Shaping a nanobody to a surface of acids and hydrocarbons

How can a binder cover oily side chains when charged ones lie right beside them? Hydrophobic groups favor burial, while carboxylates pay to leave water unless they find polar partners. That is the problem at this site on cytochrome b from the Rhizobium/Agrobacterium group, whose sequence here may represent a single domain. Every structure and every verdict on binding below comes from computation, with no experimental measurement behind it.

The target sequence is: METVVYGFQISPDFDDEFVFAATQERCQEECVQHRNDILTSSDQYGAHNPLGAMAIYRFTLKSLSTNELLTVLNDEHLDLLKNAVVERKLVAVVAE

The starting nanobody is: EVQLVESGGGLVQPGGSLRLSCAASGSISILKIMAWYRQAPGKGRELVAGIMRRGSILYADSVKGRFTISRDNAKNTLYLQMNSLRPEDTAVYYCAFFGIGPESRSLKVYWGQGTLVTVSS

Numbering runs sequentially along each chain, without an antibody scheme. The site includes a target loop carrying I10, D13, F14, D16 and E17, and a helix carrying H34 and I38. Each mutant is made from, and compared with, the best design so far, and every replacement is in the binder.

What does R105Y do in CDR3? It is predicted to be neutral and is not kept. Neither arginine nor tyrosine makes a lasting contact with the target, which probably explains the indifference.

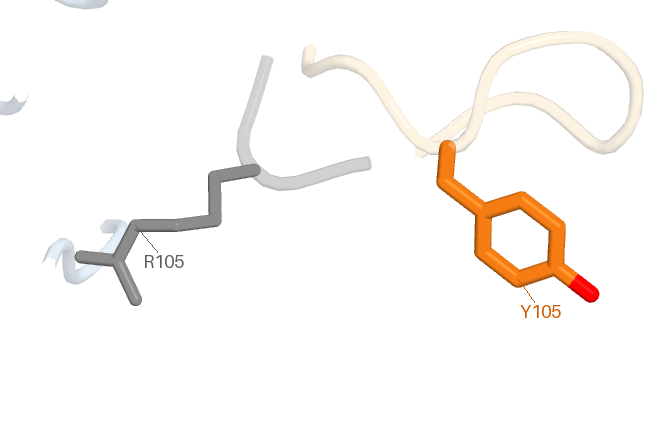
R105Y, with no target residue near enough to draw; close-ups show old side chains in gray, new ones in orange and target residues in blue. The close-ups each come from a single predicted structure, whose polar contacts are dashed; the text follows the consensus of the predictions, so the two can differ.

How does M52T fare in CDR2? It is computed to be favorable and is carried forward. Threonine preserves methionine's packing against the target's F14 and E17, and adds packing and a hydrogen bond with D16. Its methyl and hydroxyl groups seem to suit this boundary between a ring and two acids. Binder R54 also gains contacts nearby.

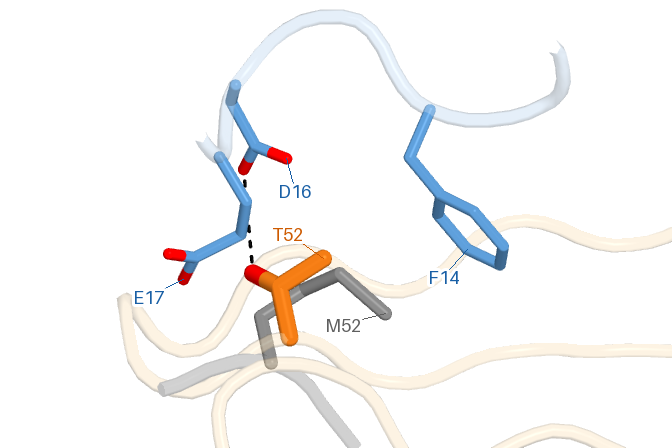
M52T with target F14, D16 and E17.

What happens with G50L, also in CDR2? The prediction is harmful, so glycine stays. Glycine only grazes the target's F14, and the leucine mutant cannot be placed reliably. The ring may need the space that glycine leaves empty.

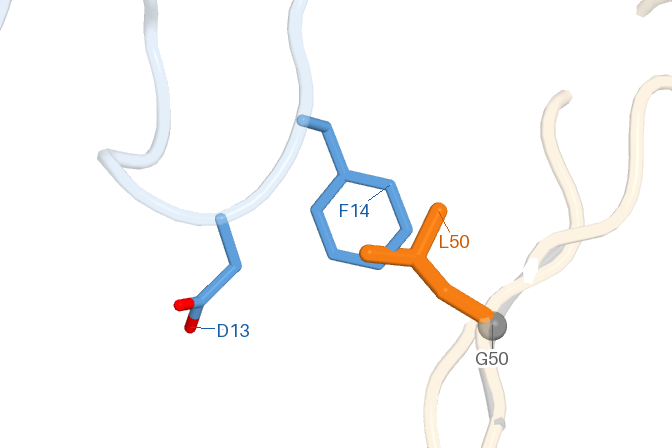
G50L on the earlier design's pose, with target D13 and F14.

And I33N/G50R/T52I together? This mutant is predicted to be strongly deleterious and is dropped, with no dependable pose. It removes CDR1's I33, which packs against target I10, F14 and E17, and the threonine hydroxyl that serves target D16, while adding bulk at 50. Any of these could contribute.

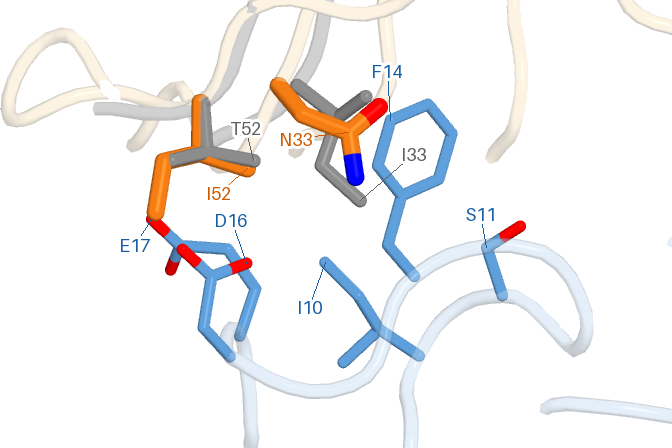
I33N and T52I on the earlier design's pose, with target I10, S11, F14, D16 and E17.

Does L107I in CDR3 matter? It is predicted to be beneficial and joins the best design so far. Like leucine, isoleucine packs against the target's I10, V19 and H34, and it also reaches F8, although a backbone hydrogen bond to H34 disappears. Branching closer to the backbone may fit this largely hydrophobic patch better.

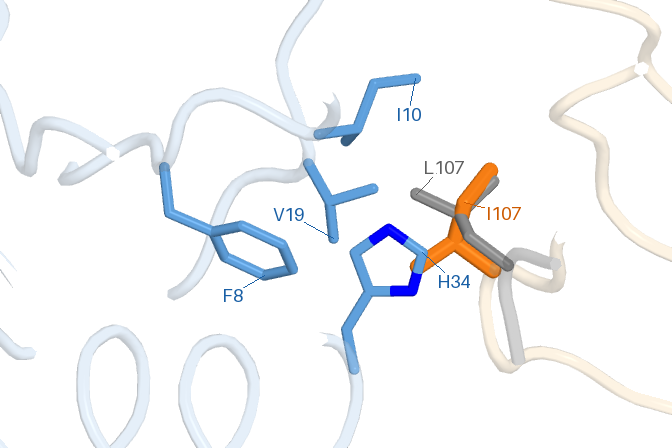
L107I with target F8, I10, V19 and H34.

What comes of G50W/V109E? The pair is computed to be very unfavorable and is discarded, lacking a trustworthy pose. Tryptophan could crowd the target's F14, while glutamate puts a charge where CDR3's valine lay against target I38. Their effects cannot be separated.

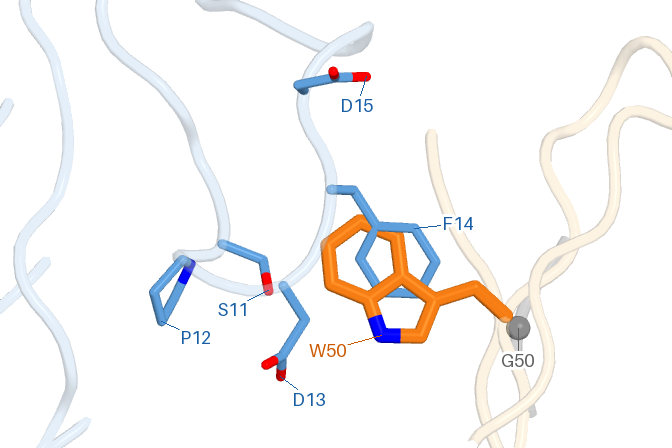
G50W on the earlier design's pose, with target S11, P12, D13, F14 and D15.

How about I33F/S56R? It is predicted to be very harmful and is set aside. The pose is too uncertain to read new contacts. Phenylalanine may be too large for isoleucine's place among target I10, F14 and E17, but CDR2's S56, which hydrogen-bonds to target D16, changes too.

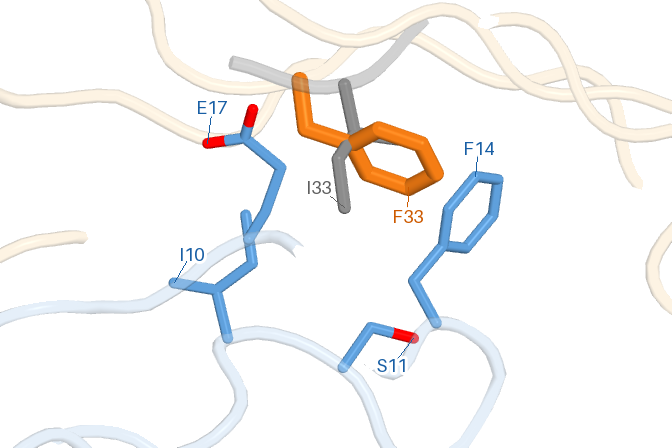
I33F with target I10, S11, F14 and E17.

Where does I33T/T52Y lead? The result is computed to be unfavorable, and neither replacement is kept. T33 still touches the target's F14 but loses I10 and E17. Y52 retains its packing and trades the hydrogen bond to target D16 for bonds to D15. Those new bonds apparently do not offset what the pair gives up.

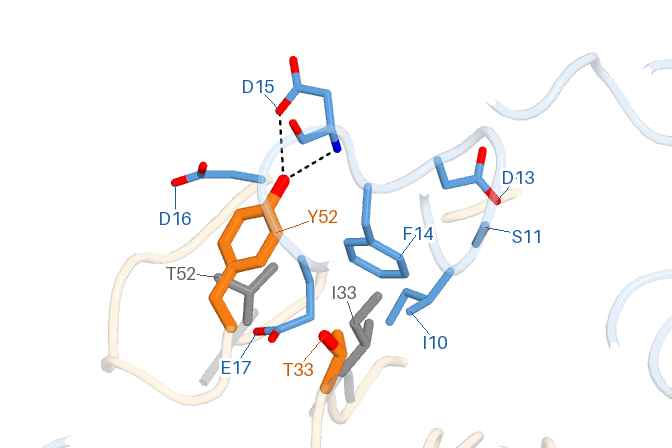
T52Y and I33T with target I10, S11 and D13 through E17.

What is the effect of R53S/S106R? The pair is predicted to be helpful, and both are carried forward. In CDR2, R53 by now bonds to the target's E17 only through its backbone; serine keeps that bond and adds one from its side chain. In CDR3, R106 reaches target Q33, where serine had no stable partner. Binder I107 regains its bond to target H34 but loses F8 and I10. Either replacement could be responsible for the gain.

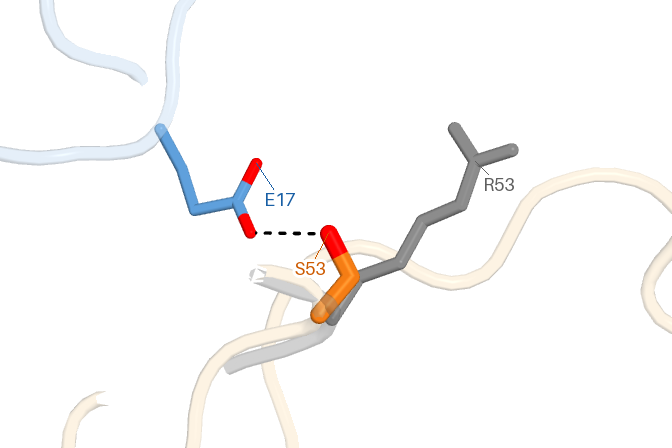
R53S with target E17.

What follows from K32D/L58E? It is predicted to be highly deleterious and is rejected, with no reliable placement. CDR1's K32 had packed against target I10 and formed a salt bridge with E17, and CDR2's L58 had rested on target F14. Two new carboxylates beside an acidic loop plausibly bring repulsion while sacrificing those contacts.

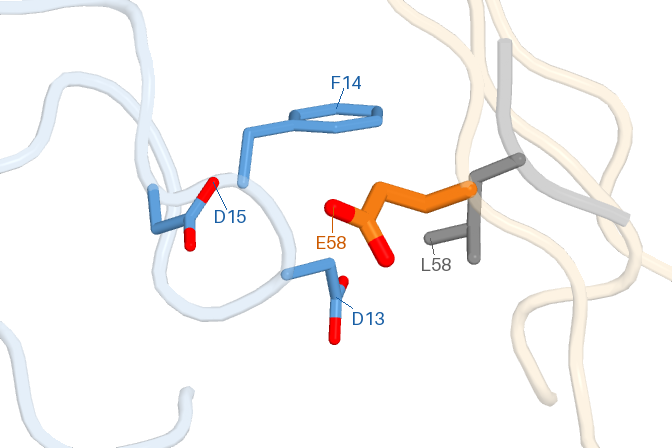
L58E with target D13, F14 and D15.

How does T52F/R106Y/V109S compare? It is computed to be strongly unfavorable and goes no further. Y106 adds packing on the target's E30, and S109 bonds to target D37 while still touching I38. However, F52 cannot hydrogen-bond to target D16, and binder S53 and R54 lose their backbone bonds to E17. Disturbing CDR2 may outweigh the additions, though no single replacement can be blamed.

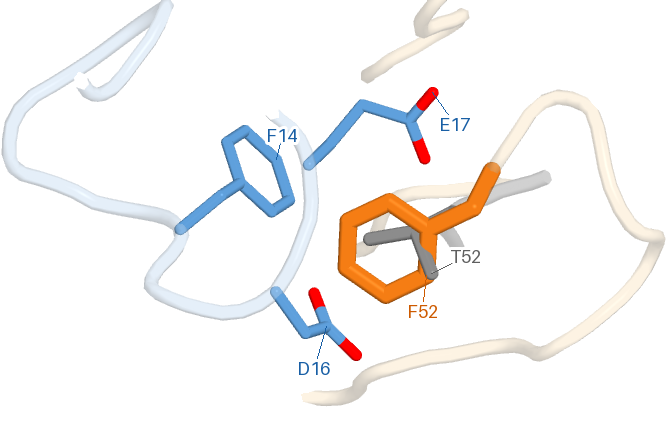
T52F with target F14, D16 and E17.

Does S56N make a difference? It is predicted to be harmless but no better, so serine stays. Asparagine keeps the hydrogen bond to the target's D16 and adds some packing there, apparently doing much the same job.

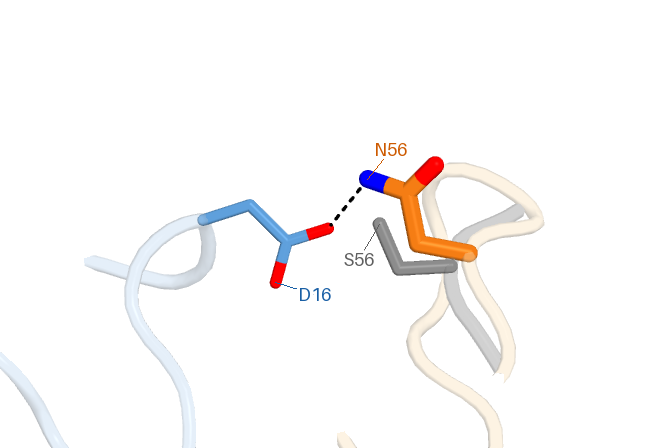
S56N with target D16.

What about I33N/A35L in CDR1? A very harmful effect is predicted, and the pair is dropped. N33 keeps the target's I10 and E17 but loses F14, and L35 merely brushes the ring that alanine packed against. Binder L47 also loses F14, and T52 loses D16. The changes seem to upset the fit around the ring.

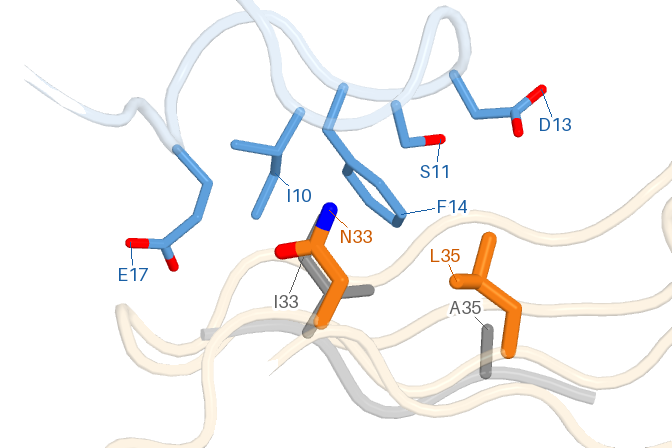
I33N and A35L with target I10, S11, D13, F14 and E17.

What does R54H/R56's counterpart S56R bring to CDR2? The combination is predicted to be neutral and is not adopted. H54 gives up arginine's salt bridges to the target's E17 and D79, though it hydrogen-bonds to D79. R56 forms salt bridges with target D15 and D16, while binder T52 loses D16. Gains and losses may cancel. Arginine at 56 is tolerated here, which casts suspicion on I33F in the earlier pairing.

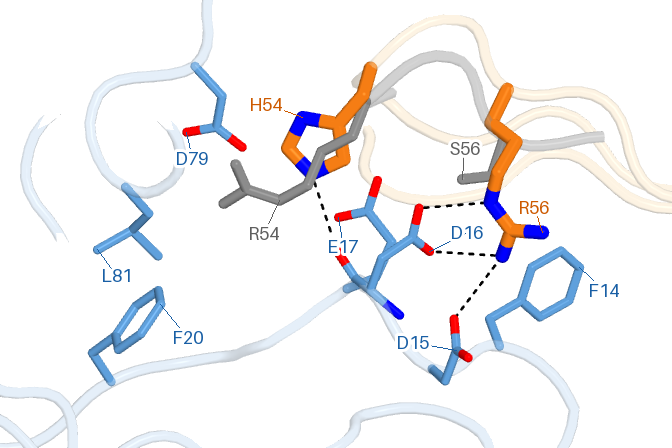
R54H and S56R with target F14, D15, D16, E17, D79 and L81.

How does F98R behave in CDR3? It is computed to be unfavorable and is not retained. Arginine packs against the target's I10 and S11 just as phenylalanine did, so its own contacts do not explain the result. Partly burying a charge may be costly, and binder A35 loses touch with target F14.

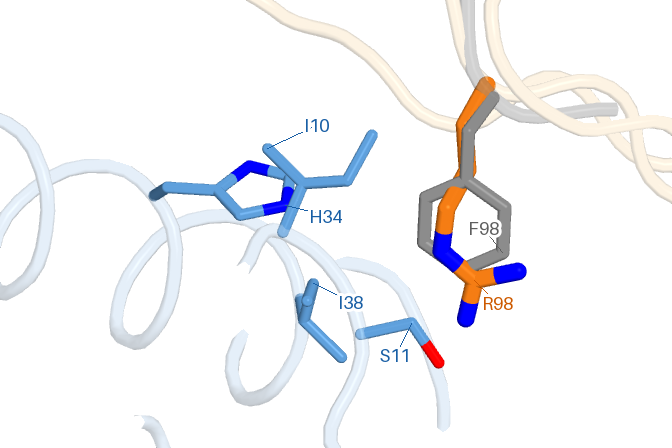
F98R with target I10, S11, H34 and I38.

What happens with R54G? It is predicted to be neutral, and arginine remains. Glycine loses the salt bridges to target E17 and D79 and the contacts with D16 and L81, keeping only the backbone bond to E17. The many side-chain contacts thus seem to add little, perhaps because water competes for them.

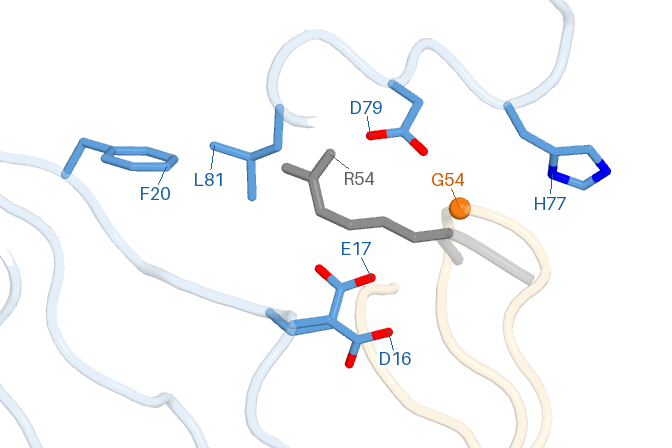
R54G with target D16, E17, F20, H77, D79 and L81.

How does K32R/S56V/F98W fare? It is predicted to be beneficial, and all three are kept. R32 preserves lysine's contacts with the target's I10 and E17 and adds a hydrogen bond to the F18 backbone. V56 packs against target D16 in place of bonding to it, and W98 covers target I10 and S11 as phenylalanine did. Arginine's extra donors or the larger ring may help, but neither is tested alone.

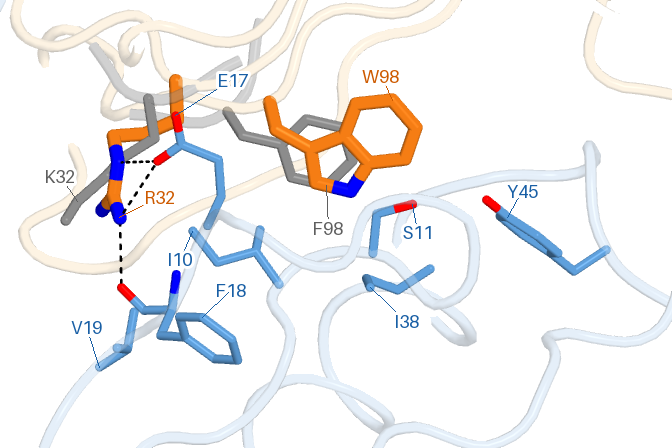
K32R and F98W with target I10, S11, E17, F18, V19, I38 and Y45.

What does I107V change? It is predicted to be neutral, so isoleucine stays. Valine still packs against the target's I10 and H34, though the backbone bond to H34 is lost. A smaller branched side chain appears sufficient.

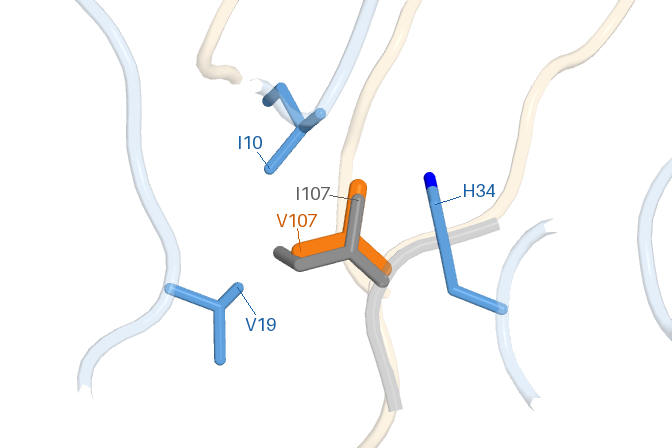
I107V with target I10, V19 and H34.

The best design overall carries K32R/M52T/R53S/S56V/F98W/S106R/L107I. It is computed to be far more favorable than the start, with a confidently modelled interface.

Its sequence is: EVQLVESGGGLVQPGGSLRLSCAASGSISILRIMAWYRQAPGKGRELVAGITSRGVILYADSVKGRFTISRDNAKNTLYLQMNSLRPEDTAVYYCAFWGIGPESRRIKVYWGQGTLVTVSS

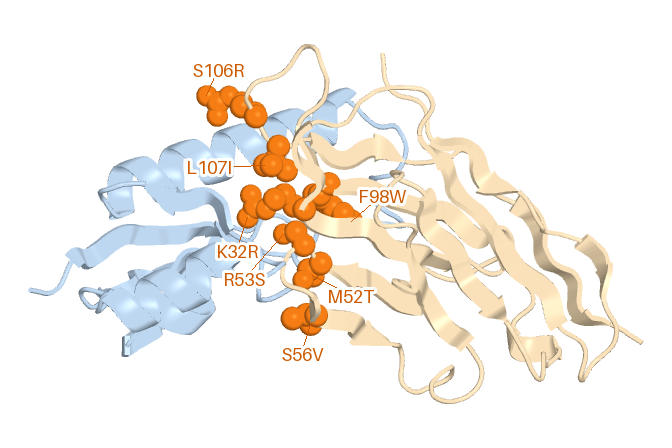
The final complex, with the target pale blue, the binder pale orange and side chains that differ from the start as orange spheres.

What does this target want from a binder? The predictions favor a close, mostly hydrophobic surround for target F14, supplied by binder I33, A35, L47 and L58, with glycine at 50. They favor a small hydroxyl-bearing residue at 52 for target D16, and a positive residue at 32 and serine at 53 for E17, although those last two are only tested in combination. In CDR3, they favor an aromatic residue at 98 against target I10 and S11, isoleucine or valine at 107 against I10 and H34, and valine at 109 against I38. Binder R106 ends in a salt bridge with target E30, and framework Y37, R45 and W111 hold target D13, Q44 and Y45 throughout the move from start to finish, though those framework positions are never varied.

Binder positions 54, 56 and 105 appear permissive. The predictions argue against bulk at 50 and a positive charge at 98 and, less certainly because the replacements come in groups, against replacing I33, enlarging 35 or 52, or placing acids at 32, 58 or 109.